Interface edits in a minibinder against a TrmB N-terminal domain-containing protein

The target was a transcription regulator TrmB N-terminal domain-containing protein from the Patescibacteria group.

Target sequence: MNKNIKNSSIASYLHDLGLNDEETKVFTILVDYGQLTILELARKAEINRTRVYRLLEVLKEQGFIKEIIDEHRRLIQAADLHTLEFKIYEKEAQAKRLRELFPVVASLNSFQNSVSFENRAL

Starting binder sequence: NKKKKKKKKKIKKSLKEIKKKAKKFKKEFDKFEKDGDDKELDKLKKKLDKILELFDDLYFELQASGVDDDPDLRKDFEELLKMLDKAEDRAERQ

Folding the sequences together gives this model.
Amino acid sequence: MNKNIKNSSIASYLHDLGLNDEETKVFTILVDYGQLTILELARKAEINRTRVYRLLEVLKEQGFIKEIIDEHRRLIQAADLHTLEFKIYEKEAQAKRLRELFPVVASLNSFQNSVSFENRAL
Amino acid sequence: NKKKKKKKKKIKKSLKEIKKKAKKFKKEFDKFEKDGDDKELDKLKKKLDKILELFDDLYFELQASGVDDDPDLRKDFEELLKMLDKAEDRAERQ
């Protein structure tokens, strides 16, 4: 497998999980380069440093990255790829929750129509 | 809990300090836009880089602290990040 095929597969996986293009770009750079400072990451991604902070918060909340802090370095790296397998499980749980909630959402239309009809009759 | 309170106070102080620097930068950039030149732009970009270095330290301290879920700290952090985002966009558009 060459580098382009590997990166395309990771990007497709991340997009299917709902990550946008910039989040995907930042993550794939971390997979390719390992541990980077925020400045190095911004330069490699060609993204403003302040935007990288926003992207990192999303990626960390989703479990894709972690911070490395030692006496001399403050670095970002991709999370263990085995933990990313768990994202499939999370996606399935999310879909189940949406399916369970849909009857409630569907009933909102019926409620609105009922209230509107009664107000008009009064 | 005393250890978390001390970390919160330190982070709040750093947020306030960096926010003050960002507000001063905005005033200096407003003045530059009226009648500044390329050398003044370079100086402003260097000042912004220094502010962002302080923000790097704050970011990592917040991540390490165990208090990053405090709603007041989150609000202050997001406000500061928004200020810095605008400053960086303005500097880049020159």
């Amino acid at each position: 497998m060459n580098k382009n095929i590997k990166n395309s597969s990771i990007a497709s996986y991340l997009h299917d999980l709902g990550l946008n293009d910039e989040e995907t770009k930042v993550f794939t750079i971390l997979v390719d380069y390992g541990q980077l400072t925020i400045l190095e990451l911004a330069r490699k991604a060609e993204i403003n440093r302040t935007r990288v902070y926003r992207l990192l918060e999303v990626l960390k909340e989703q479990g894709f990255i972690k911070e490395i802090i030692d006496e001399h370095r403050r670095l970002i790296q991709a999370a263990d790829l085995h933990t990313l397998e768990f994202k499939i499980y999370e996606k399935e749980a999310q879909a189940k929750r949406l399916r369970e909630l849909f009857p409630v959402v569907a009933s909102l239309n019926s409620f609105q129509n009922s209230v509107s009809f009664e107000n008009r009759a009064l | 809990n005393k250890k978390k309170k001390k970390k919160k106070k330190k982070i709040k102080k750093s947020l306030k300090e960096i926010k003050k620097k960002a507000k001063k930068f905005k005033k200096e950039f407003d003045k530059f836009e009226k009648d500044g030149d390329d050398k003044e732009l370079d100086k402003l970009k260097k000042k912004l880089d220094k502010i962002l270095e302080l923000f790097d330290d704050l970011y990592f301290e917040l991540q390490a602290s165990g208090v990053d879920d405090d709603p007041d700290l989150r609000k202050d952090f997001e406000e500061l990040l928004k200020m810095l985002d605008k400053a960086e966009d303005r500097a880049e558009r020159q």

Every structure and effect reported here came from computational prediction, and none was measured.

(1) The model suggested that Asp56Leu with Gln63Tyr left affinity far lower than in the starting design, the initial baseline. In the binder's second helix, Asp56 had hydrogen-bonded to target Tyr53, while Gln63 had hydrogen-bonded to target Lys60 and lain against Glu67. The variant could not be placed reliably. Leucine has no polar group and tyrosine is much bulkier than glutamine, so either edit may have contributed.

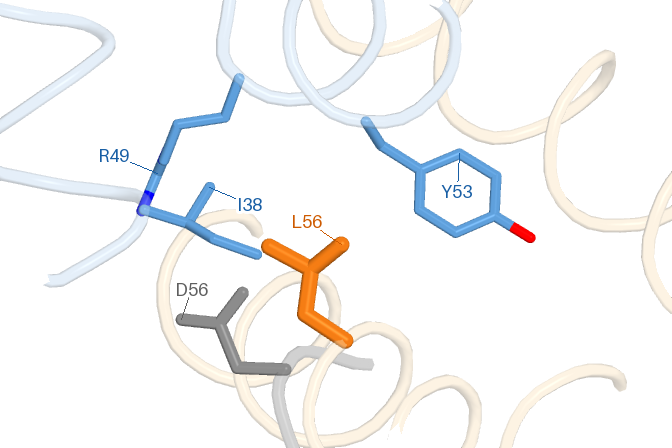
Asp56Leu near target Ile38, Arg49 and Tyr53, with the old side chain in gray, the new one in orange and target residues in blue. The close-ups each come from a single predicted structure, whose polar contacts are dashed; the discussion ignores those that don't recur across predictions.

(2) Once Phe60His and Phe77Arg were made, the predicted interaction was severely undermined. Binder Phe60, in the second helix, had nestled among target Ile38 and the strand residues Glu67, Ile69, Arg74, Leu75 and Ile76. Phe77, in the third helix, had only grazed target Glu57. No dependable pose emerged. A smaller, polar histidine probably suited that largely hydrophobic patch poorly, although Phe77Arg may also have mattered.

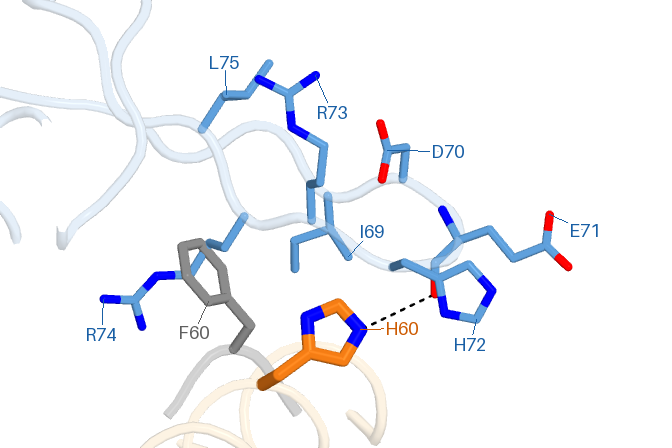
Phe60His with the target segment from Ile69 to Leu75.

(3) According to the prediction, the Asp57Gln and Arg93Ala variant bound about as well as the baseline. Binder Asp57 had formed a salt bridge with target Arg74, whereas the neutral glutamine made no consistent contact. Position 93, near the binder's C-terminus, did not engage the target with either side chain. The salt bridge therefore seemed dispensable.

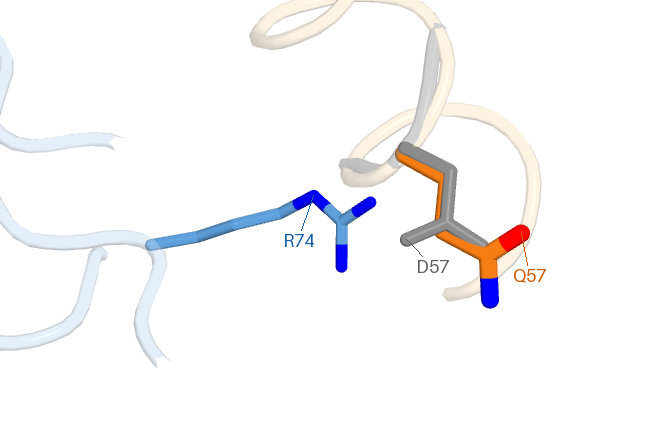
Asp57Gln beside target Arg74.

(4) Phe60His with Leu81Ile appeared to impair predicted binding greatly. Besides altering the Phe60 ring, this variant replaced a third-helix leucine that had rested against Thr50, Tyr53 and Arg54 on a target helix. Its position on the target was uncertain. Isoleucine branches closer to the backbone and may have fitted less well, but His60, shared with variant 2, could have accounted for the loss alone.

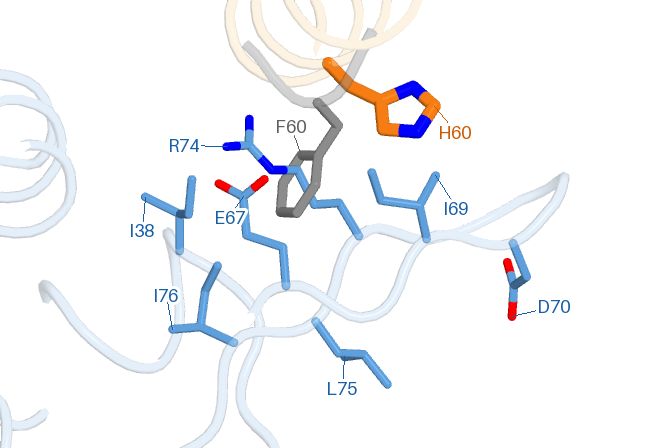
Phe60His among target Ile38, Glu67, Ile69, Asp70, Arg74, Leu75 and Ile76.

(5) With Asp57Gln and Gln63Leu in place, predicted binding fell. Binder Gln57 touched target Arg74 without a salt bridge. Leu63 lay against target Lys60 and Glu67 but could not reproduce the glutamine's hydrogen bond to Lys60. Binder Glu78 and Glu92 also lost polar links to target Arg54 and Asn48, respectively. Since Asp57Gln had been tolerated in variant 3, the likelier cause was a nonpolar side chain set between charged target residues.

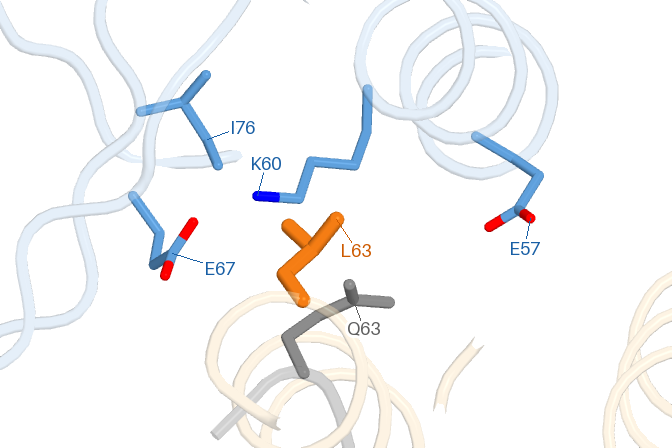
Gln63Leu with target Glu57, Lys60, Glu67 and Ile76.

(6) The model suggested that Asp56Glu left affinity higher than before. Like the aspartate, binder Glu56 lay against target Tyr53 and hydrogen-bonded to it. No new contact explained the gain; indeed, binder Phe60 drew away from target Glu67 and Leu75, and Glu92 lost its bond to target Asn48. The extra methylene may have let the carboxylate reach Tyr53 with better geometry. This variant became the baseline.

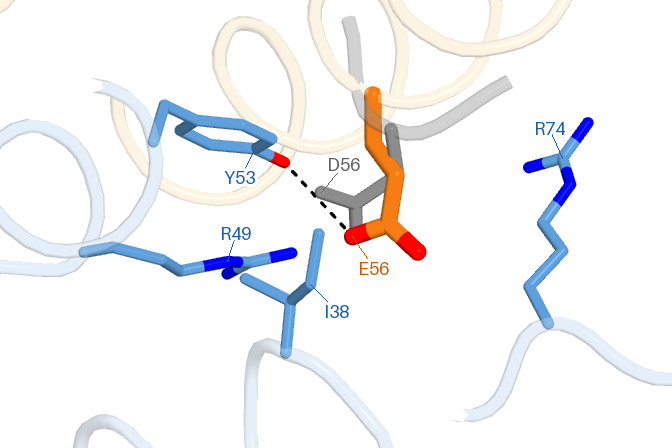
Asp56Glu with target Ile38, Arg49, Tyr53 and Arg74.

(7) Once Phe55Tyr and Asp85Ser were made, the predicted interaction was strengthened. Binder Tyr55, in the second helix, kept the aromatic contact with target Tyr53. Ser85, in the third, kept the hydrogen bond to target Thr50 with a small, neutral side chain. Elsewhere, binder loop residue Asp68 gained a salt bridge to target Lys60, and Glu78 lost one to target Arg54. Neither edit could be credited separately, and both were carried into the new baseline.

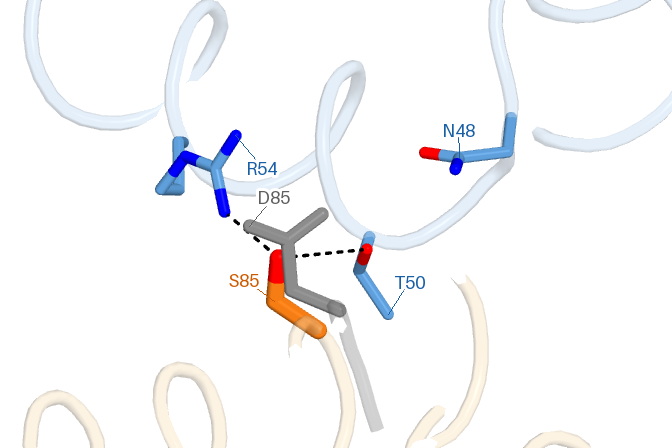
Asp85Ser with target Asn48, Thr50 and Arg54.

(8) According to the prediction, the Phe60Tyr and Glu92Asp variant bound worse than the baseline. Of the patch that binder Phe60 had covered, Tyr60 retained only target Arg74, while Asp92 merely brushed target Asn48. Binder Tyr59 left target Tyr53 and switched its hydrogen bond from Glu67 to Glu57, and binder Gln63 lost its bond to target Lys60. The added hydroxyl may have displaced the ring and shifted the helix, outweighing a new salt bridge from binder Glu56 to target Arg49.

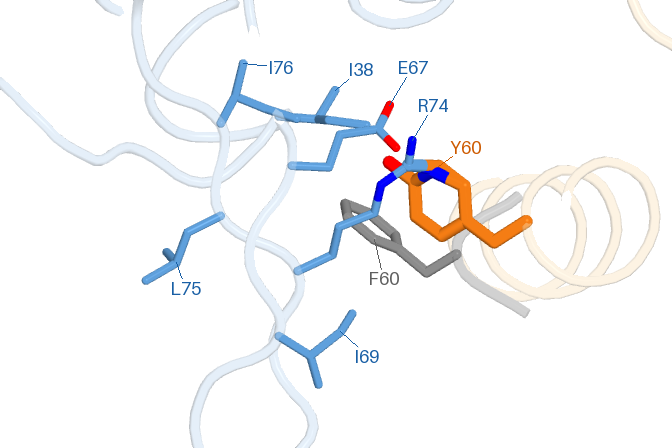
Phe60Tyr with target Ile38, Glu67, Ile69, Arg74, Leu75 and Ile76.

(9) Tyr59Arg with Gln63Arg appeared to impair predicted binding. Both second-helix arginines formed salt bridges with target Glu57. However, the Tyr59 ring contact with target Tyr53 disappeared, as did the hydrogen bonds from Tyr59 to target Glu67 and from Gln63 to target Lys60. Binder Phe60 also lost target Ile76, and Asp68 its salt bridge. The added charge pairs, including others elsewhere, seemed a poor exchange for the original fit.

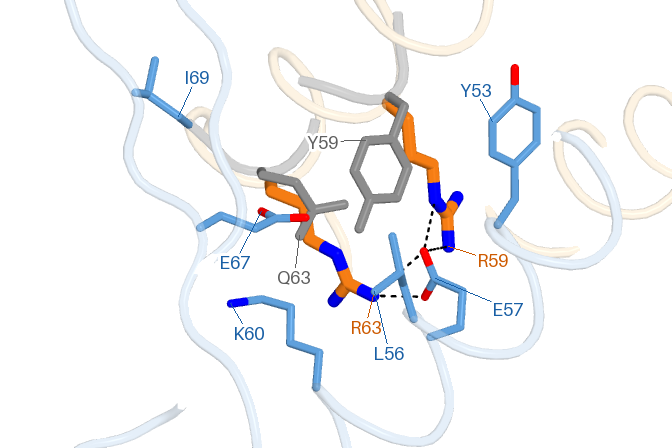
Gln63Arg and Tyr59Arg with target Tyr53, Leu56, Glu57, Lys60, Glu67 and Ile69.

(10) With Leu62Ile and Ala64Lys in place, predicted binding stayed roughly level. Binder position 62, in the second helix, had no lasting target contact before or after. Lys64 touched target Ile69 as alanine had, plausibly through the aliphatic part of its side chain. The hydrogen bond from binder Ser85 to target Thr50 lapsed at no evident cost. The edits were not retained.

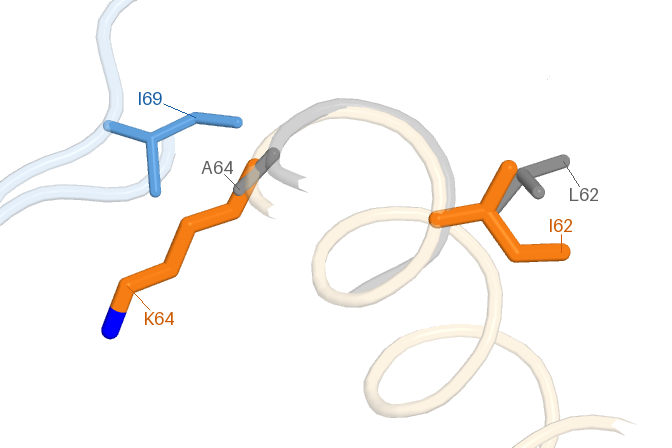
Ala64Lys and Leu62Ile with target Ile69.

(11) The model suggested that Tyr55Leu with Leu81Phe left affinity far lower than before. Binder Tyr55 and Leu81 had both contacted target Tyr53, from different helices. The variant had no trustworthy placement. Removing one ring may have weakened that packing, and adding another may have crowded target Thr50 and Arg54, but the effects were not separable.

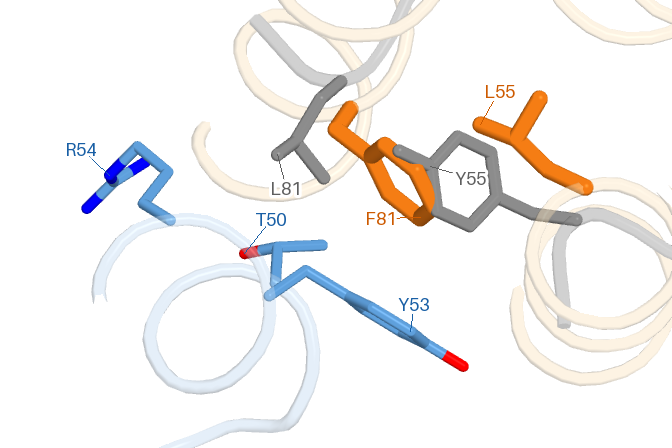
Leu81Phe and Tyr55Leu, laid onto the earlier design's pose, with target Thr50, Tyr53 and Arg54.

(12) Once Ala64Lys and Asp72Glu were made, the predicted interaction was essentially preserved. Binder Lys64 again lay against target Ile69, and position 72, in the third helix, stayed clear of the target with either acid. As in variant 10, binder Ser85 lost its bond to target Thr50. Lysine at 64 thus seemed tolerated without being useful, and the baseline was unchanged.

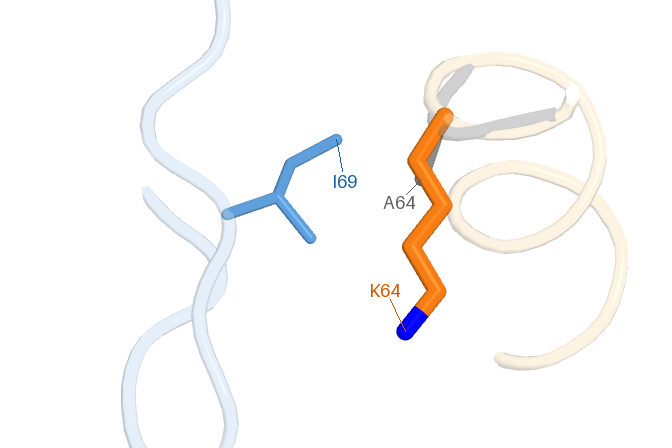
Ala64Lys beside target Ile69.

(13) According to the prediction, the Arg74Tyr and Ser85Asp variant bound far worse than the baseline. Binder Arg74, in the third helix, had lightly touched target Glu57 and Glu61, whereas tyrosine made no sustained contact. The restored Asp85 still hydrogen-bonded to target Thr50. Binder Tyr59, Phe60 and Gln63 lost contact with target Tyr53, Ile76 and Glu67, respectively. Losing a positive charge near the target glutamates may have hurt, but the reversal at 85 could also have contributed.

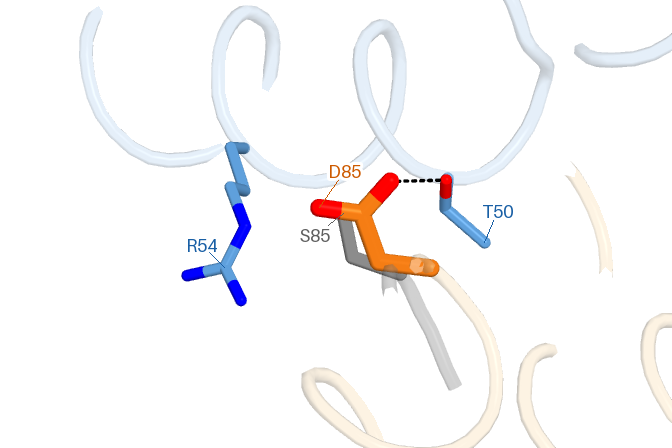
Ser85Asp with target Thr50 and Arg54.

(14) Phe60Tyr alone appeared to impair predicted binding. The new ring touched only target Ile69. Binder Tyr59 again lost target Tyr53 and Glu67, and Gln63 also parted from Glu67. Salt bridges gained with target Arg49 and Arg54 did not compensate. This isolated edit supported the inference from variant 8 that the patch did not readily accommodate a hydroxyl on the ring.

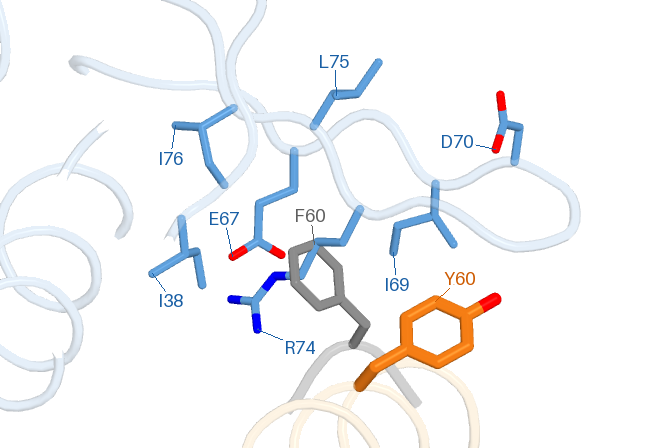
Phe60Tyr with target Ile38, Glu67, Ile69, Asp70, Arg74, Leu75 and Ile76.

(15) With Glu88His and Asp89Asn in place, predicted binding fell sharply. In the binder's third helix, Glu88 had hydrogen-bonded to the backbone of target Arg49 and Thr50 and to the Thr50 side chain, while Asp89 had bonded to target Asn48. No credible pose was obtained. Backbone amides at the start of a helix generally favor a carboxylate partner, and the edits removed both acids from this site.

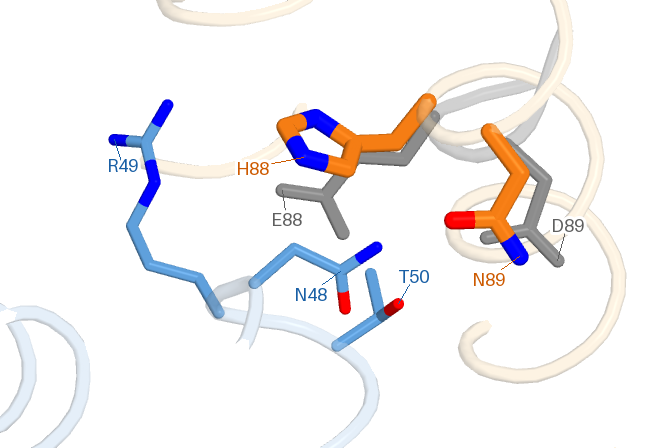
Glu88His and Asp89Asn, laid onto the earlier design's pose, with target Asn48, Arg49 and Thr50.

(16) The model suggested that Tyr55Arg with Ala64Leu left affinity much lower than before. Binder Tyr55 had lain against target Tyr53, and Ala64 against target Ile69. The variant's binding mode was unresolved. As in variant 11, position 55 lost its aromatic ring, this time gaining a positive charge near target Arg49. That seemed the likelier cause, since position 64 had accepted lysine, but branched leucine there was not tested alone.

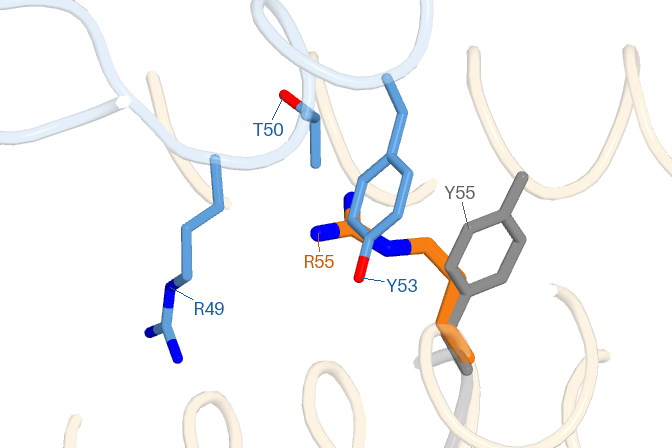
Tyr55Arg, laid onto the earlier design's pose, with target Arg49, Thr50 and Tyr53.

(17) Once Glu88Asp was made, the predicted interaction was greatly undermined. Binder Asp88 still touched target Asn48 and hydrogen-bonded to Thr50, but no longer bonded to the Arg49 backbone. Binder Leu52 gained contacts with target Thr50 and Tyr53, while Tyr59, Asp68 and Ser85 each lost an interaction. With the charge unchanged, the shorter reach probably forced a less favorable seating of the binder.

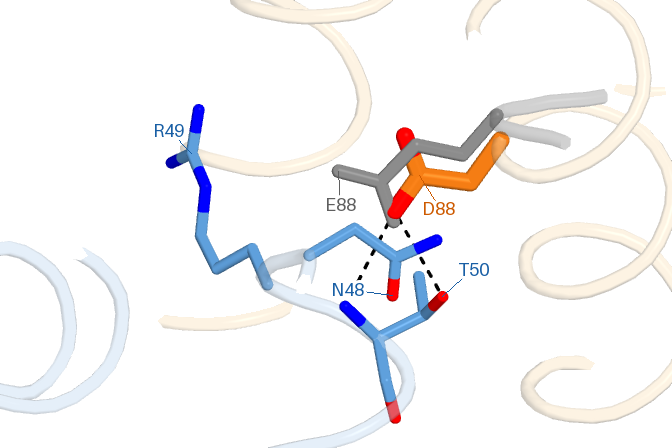
Glu88Asp with target Asn48, Arg49 and Thr50.

The best design overall was variant 7, which carried Phe55Tyr, Asp56Glu and Asp85Ser. It was predicted to bind far better than the starting design, with a confidently modelled interface.

Final binder sequence: NKKKKKKKKKIKKSLKEIKKKAKKFKKEFDKFEKDGDDKELDKLKKKLDKILELYEDLYFELQASGVDDDPDLRKDFEELLKMLSKAEDRAERQ

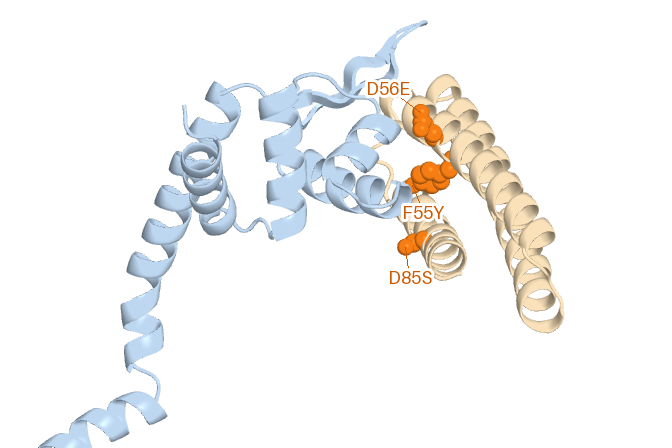
The final complex, with the target in pale blue, the binder in pale orange and side chains that differ from the start as orange spheres.

The predictions favored a binder held at both ends of the site. At one end, Phe60 supplied a nonpolar ring for the patch around target Ile38, Ile69 and Ile76. At the other, Glu88 supplied a carboxylate long enough to reach the backbone of target Arg49 and Thr50. Single edits supported both preferences. Between them, target Tyr53 was best served by glutamate at binder position 56 and, on evidence from paired edits, by aromatic rings at 55 and 59 and leucine at 81. Paired edits also pointed to keeping Gln63 beside target Lys60, Ser85 beside target Thr50, and the binder's Arg74 near target Glu57 and Glu61.

The predictions disfavored polar rings at binder position 60, a shortened or neutral side chain at 88, and added salt bridges that came at the expense of close packing. The changes tried at 57, 62, 72 and 93, and lysine at 64, seemed to offer room for variation but no predicted gain.